# Substitutions at a nanobody's interface with a DksA C4-type protein

The nanobody covered a largely helical surface, with hydrophobic side chains set among charged ones, on a DksA C4-type domain-containing protein from a Patescibacteria bacterium. Nothing was measured at the bench: all structures and binding effects were computed.

Target sequence: MPEIIVDLPPSFKAPEVDAVLDKIFGRSRTKSIKDATCIKCEDTDLSFKDELSVIEYSISGLCQTCQDDLFGDE

Starting nanobody: QVQLVESGGRLVQTGGSLRLSCAASGDTFSIIIMGWFRQAPGKEREFVAAILVKDGNAYYADSVAGRFTISRDNAKNTVALQMNSLKPEDTAIYYCAALSSSRRLLQDPYWGQGTQVTVSS

Numbering is sequential along each chain, not by an antibody scheme. Every substitution was in the binder, and the starting design was the first running best.

## Asn105 and Lys106

With asparagine in place of Leu105 and lysine in place of Leu106, predicted binding was severely impaired. In CDR3, Leu105 had rested against target Leu52, Ile55, Glu56 and Ile59, and Leu106 against target Leu21 and Ile59. No reliable pose emerged, plausibly because polar side chains suited this greasy patch poorly.

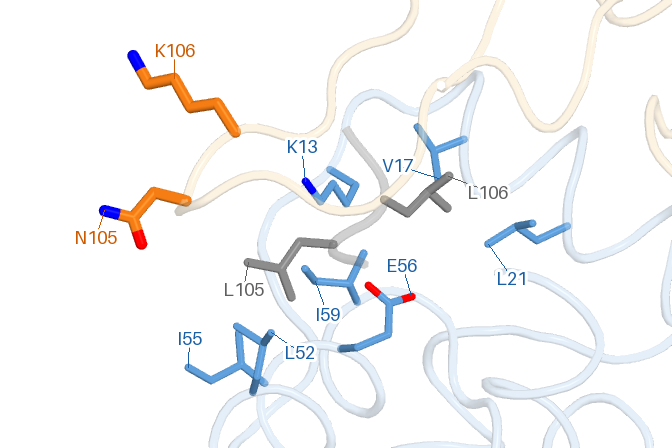
Asn105 and Lys106 overlaid on the earlier pose near target Leu21, Ile55 and Ile59, with old side chains gray, new ones orange and target residues blue. Here and below, any dashes link polar atoms that lie close in one sampled model; the text goes by what most predictions agree on, which may be fewer bonds.

## Arg105 and Tyr108

Let's talk about arginine in place of Leu105 and tyrosine in place of Asp108. They hurt modelled binding badly. Arg105 formed a salt bridge with target Glu56 but left target Leu52, while Tyr108 reached target Ala14 and Val17. The pose shifted and binder Arg45 lost its salt bridge to target Glu16, perhaps outweighing those gains.

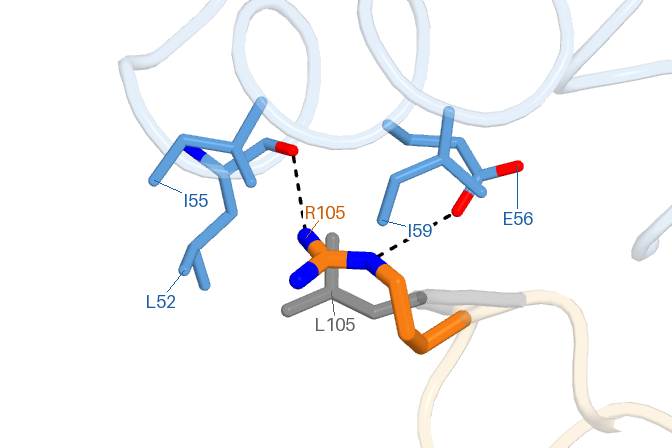
Arginine in place of Leu105, beside target Leu52, Ile55, Glu56 and Ile59.

## Ser52 and Phe106

The expected effect on affinity of serine in place of Leu52 and phenylalanine in place of Leu106 was detrimental. Binder position 52 only grazed target Leu70 either way. Phe106 kept the backbone hydrogen bond to target Glu56 but traded target Leu21 and Ile59 for Ser60 and Phe71, suggesting that the ring did not fit leucine's niche.

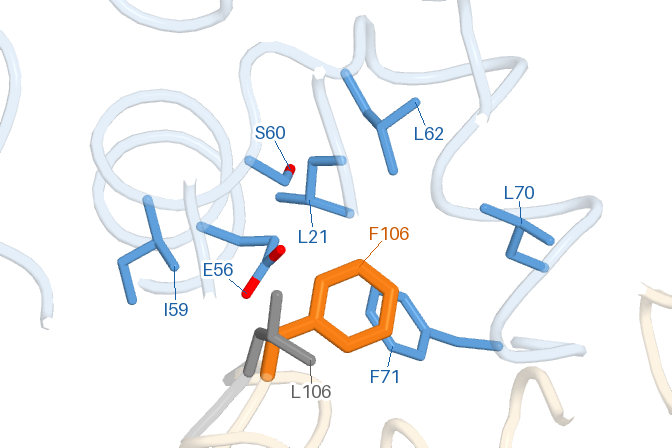
Phenylalanine in place of Leu106, among target Leu21, Ile59, Ser60 and Phe71.

## Gly104 and Ile105

With glycine in place of Arg104 and isoleucine in place of Leu105, computed affinity came out behind the running best. Glycine gave up arginine's salt bridge to target Asp68 and its packing against Phe71. Ile105 lost target Ile55 and Ile59 as the binder moved, so shape may have mattered alongside hydrophobicity.

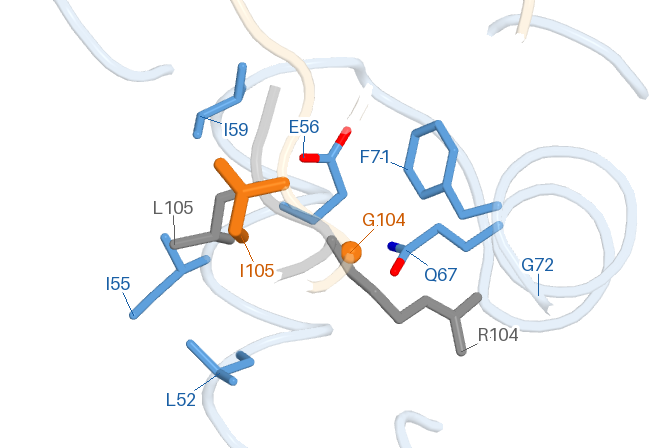
Gly104 and Ile105, with target Leu52, Ile55, Ile59 and Phe71.

## Tyr103 and Ala109

Predicted binding was impaired with tyrosine in place of Arg103 and alanine in place of Pro109. Position 103 stayed peripheral, but Ala109 met target Glu16 instead of Val17, and binder Arg45 lost its salt bridge. Removing proline's rigid ring may have loosened the loop.

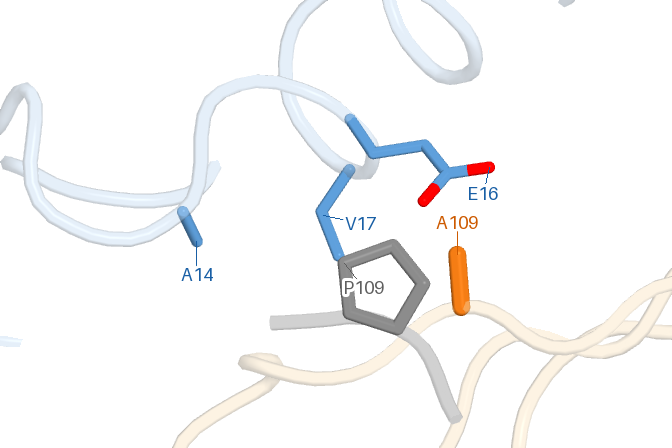
Alanine in place of Pro109, near target Ala14, Glu16 and Val17.

## Tyr106 and Glu108

Consider tyrosine in place of Leu106 and glutamate in place of Asp108. They greatly weakened predicted binding. The variant could not be placed with confidence, leaving no new contacts to interpret. A bulky phenol may have been awkward beside target Leu21 and Ile59.

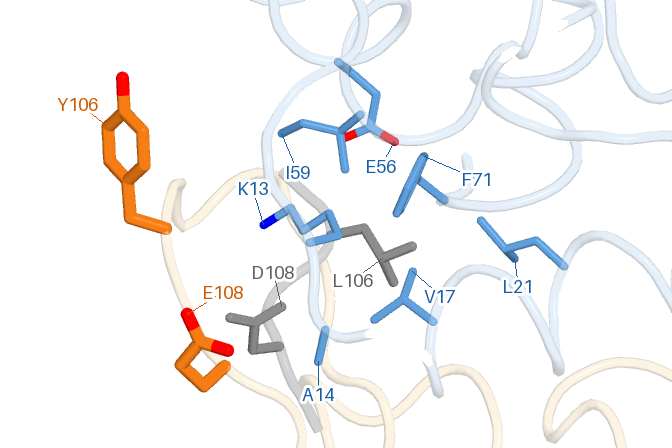
Tyr106 and Glu108 overlaid on the earlier pose, near target Lys13, Leu21 and Ile59.

## Trp105 and Tyr107

The computed effect on affinity of tryptophan in place of Leu105 and tyrosine in place of Gln107 was strongly detrimental. Gln107 had made no lasting contact, whereas Leu105 had lain along a target helix. Crowding by tryptophan was one possible cause, but there was no dependable pose to confirm it.

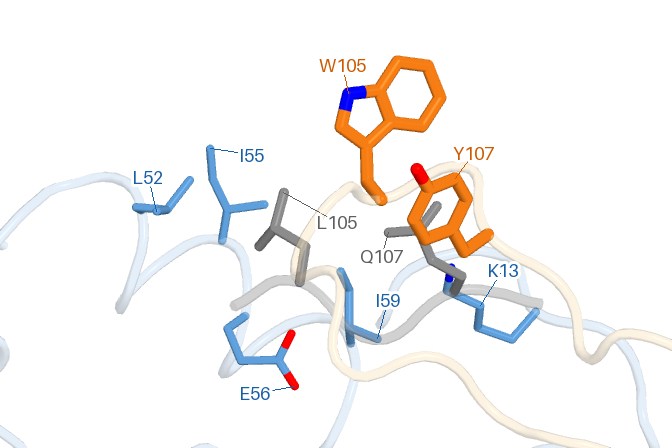
Trp105 and Tyr107 overlaid on the earlier pose, near target Lys13, Ile55 and Ile59.

## Lys59 and Lys104

With lysine in place of both Tyr59 and Arg104, predicted affinity came out ahead, and this variant became the running best. In CDR2, Lys59 preserved tyrosine's packing against target Lys23 and Ile24, presumably through its long hydrocarbon stem. Lys104 lay against target Glu74, leaving Asp68, Phe71 and the like-charged Lys49. Reduced repulsion may have helped, as may binder Leu106's new contact with target Phe71, but neither substitution was tested alone.

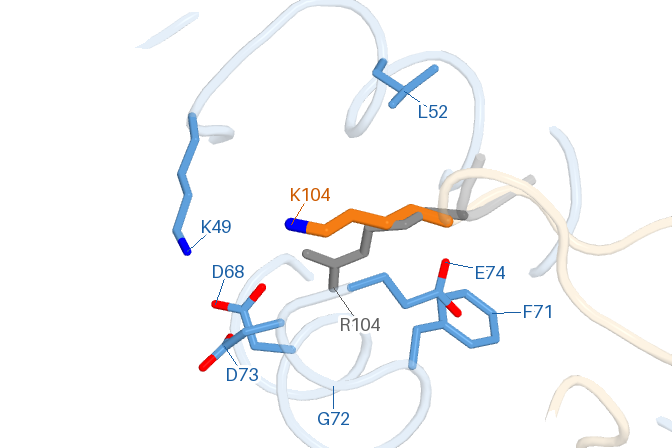
Lysine in place of Arg104, with target Lys49, Asp68, Phe71 and Glu74.

## Arg57 and Ser108

Modelled binding was sharply impaired with arginine in place of Asn57 and serine in place of Asp108. In the running best, Asp108 formed a salt bridge with target Lys13, which neutral serine could not replace. Asn57 had only brushed target Ile24, while Arg57 brought positive charge near target Lys40. Both changes looked electrostatically unfavorable.

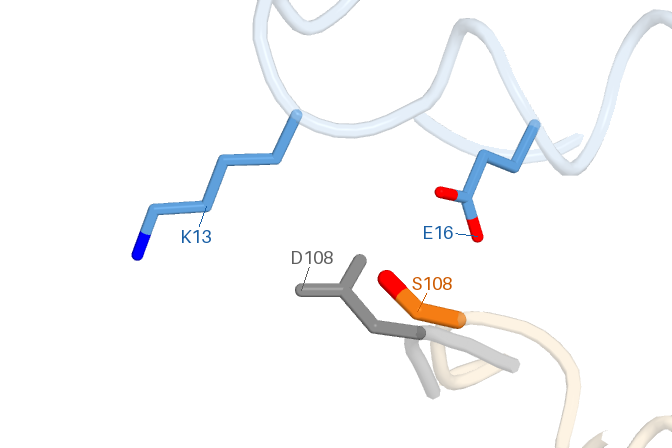
Serine in place of Asp108, near target Lys13 and Glu16.

## Gly103 and Tyr108

Now take glycine in place of Arg103 and tyrosine in place of Asp108. They hurt predicted binding severely. Position 103 still hardly touched the target. Tyr108 leaned on target Lys13 and Ala14, but that packing apparently could not compensate for the salt bridges lost here and at binder Arg45.

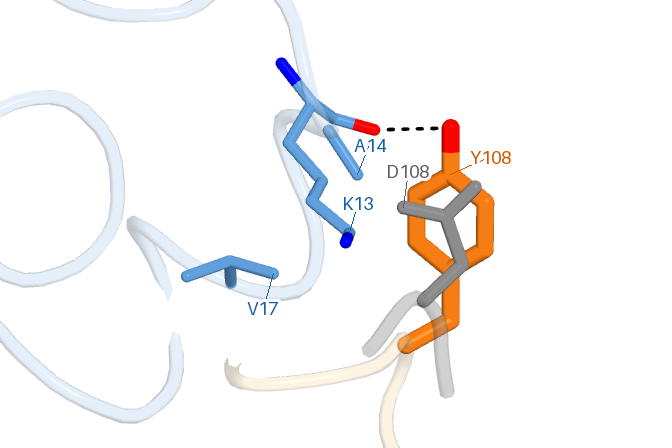
Tyrosine in place of Asp108, beside target Lys13, Ala14 and Val17.

## Leu104 and Tyr106

For leucine in place of Lys104 and tyrosine in place of Leu106, the expected effect on affinity was very detrimental. Position 104 lost target Glu74. Position 106 lost target Leu21, Ile59 and Phe71, along with its backbone hydrogen bond to Glu56, again suggesting a poor fit for an aromatic ring.

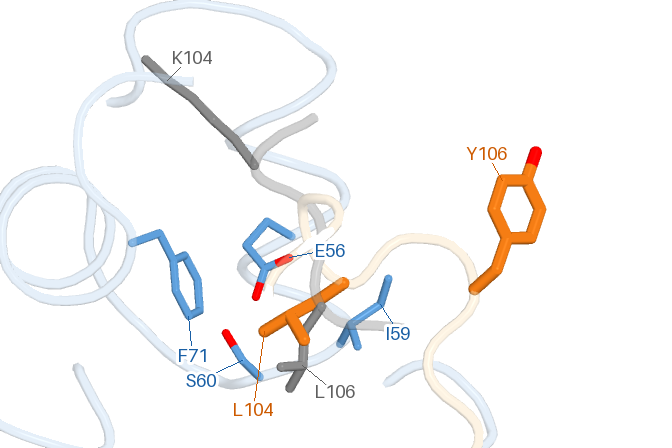
Leu104 and Tyr106, with the old binder overlaid on the new pose, and target Glu56, Ile59, Ser60 and Phe71.

## Leu59 and His105

With leucine in place of Lys59 and histidine in place of Leu105, computed affinity fell far behind the running best. Leu59 exchanged target Lys23 and Ile24 for Phe25. His105 kept leucine's partners, added target Ile59 and hydrogen-bonded to Glu56, so its contacts did not explain the drop. The separation of binder Phe37 and Arg45 from target Glu16 may have contributed.

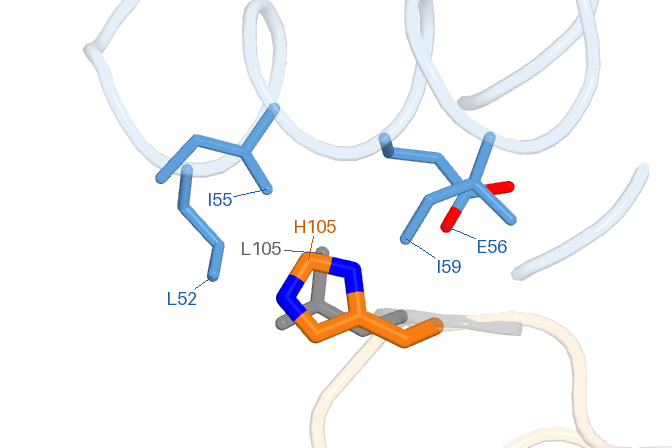
Histidine in place of Leu105, with target Leu52, Ile55, Glu56 and Ile59.

## Met33 and Lys106

Predicted binding was heavily impaired with methionine in place of Ile33 and lysine in place of Leu106. Ile33, in CDR1, had covered target Val20 and Ile24. No trustworthy pose was found, though putting a charge into Leu106's hydrophobic surroundings was probably costly.

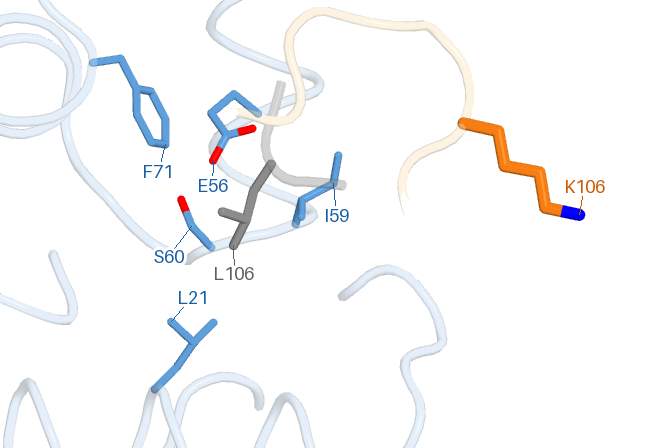
Lysine in place of Leu106, overlaid on the earlier pose near target Leu21, Ile59 and Phe71.

## Gly103 and Arg104

Let's look at glycine in place of Arg103 and arginine in place of Lys104. They helped predicted binding, and both entered the running best. Position 103 remained marginal. Position 104 left target Glu74 to form a salt bridge with target Asp50, pack against Leu52 and hydrogen-bond to Ser53, despite nearby Lys49. The starting design's Arg104 had lacked these three contacts, so the flexible glycine may have let it reorient.

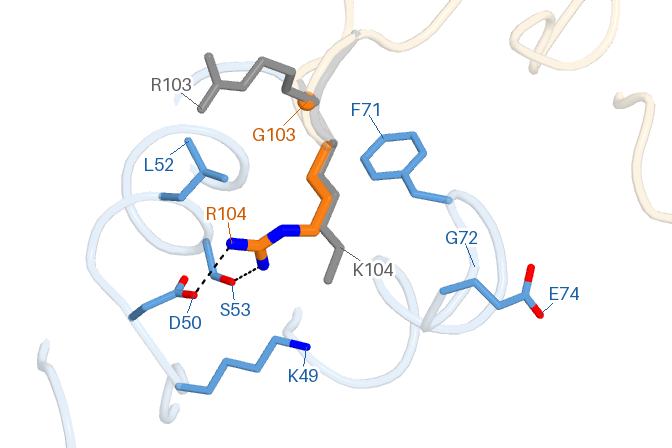
Gly103 and Arg104, with target Lys49, Asp50, Leu52, Ser53 and Glu74.

## Asn32 and Ile99

The modelled effect on affinity of asparagine in place of Ile32 and isoleucine in place of Leu99 was strongly detrimental. Asn32 kept target Phe71 and added a hydrogen bond to the backbone of target Leu70, while position 99 moved from target Val20 to Val17. The binder repositioned and its Ile33 lost target Val20 and Ile24, likely a poor trade.

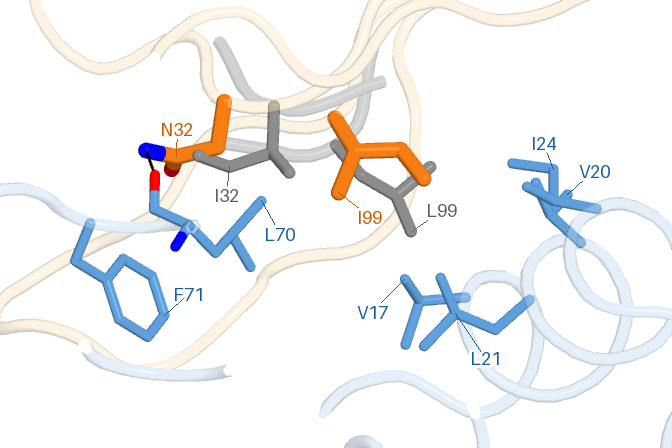
Asn32 and Ile99, with target Val17, Val20, Leu70 and Phe71.

## Glu59 and Arg99

With glutamate in place of Lys59 and arginine in place of Leu99, predicted affinity came out far behind the running best. The pose was too uncertain to interpret. Arginine may have been unwelcome where leucine had covered target Val20, and glutamate may have disturbed packing against target Lys23 and Ile24.

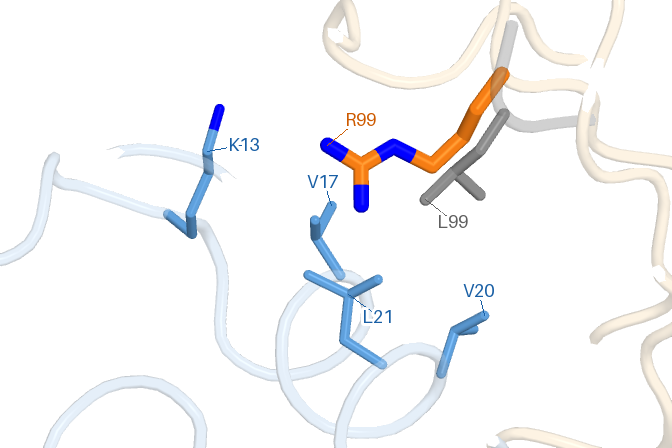
Arginine in place of Leu99, overlaid on the earlier pose near target Val17, Val20 and Leu21.

## The final design

The overall best carried lysine in place of Tyr59 and glycine in place of Arg103, with position 104 back at arginine. It was predicted to bind better than the start, with moderate confidence in its interface.

Final nanobody: QVQLVESGGRLVQTGGSLRLSCAASGDTFSIIIMGWFRQAPGKEREFVAAILVKDGNAKYADSVAGRFTISRDNAKNTVALQMNSLKPEDTAIYYCAALSSSGRLLQDPYWGQGTQVTVSS

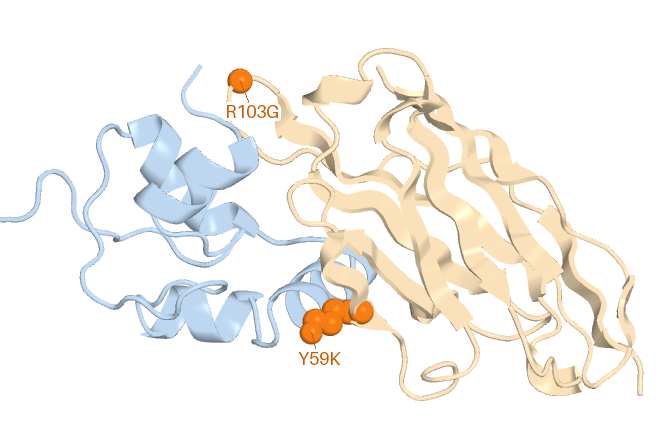
The final complex, with the target pale blue, the binder pale orange and side chains differing from the start as orange spheres.

## What this target wants from a binder

Because substitutions came in pairs, preferences at single positions were inferred. The predictions favored keeping the binder's aliphatic contacts: Leu105 against target Leu52 and Ile55, Leu106 against target Leu21, Ile59 and Phe71, Ile33 and Leu99 over target Val20, Ile32 on target Phe71, and Pro109 on target Val17. Framework Phe37 and Phe47 added cover around target Val20.

Around that core, they favored complementary charges, with binder Arg45, Asp62, Arg104 and Asp108 facing target Glu16, Lys23, Asp50 and Lys13, respectively. The best combination placed a flexible Gly103 beside Arg104 and a long Lys59 across target Lys23 and Ile24.

They argued against polar, charged, aromatic or beta-branched replacements wherever these were tried at the CDR3 leucines, and against giving up Asp108. New local contacts repeatedly failed to improve predicted binding when the binder also lost its contacts with target Glu16 and Val20.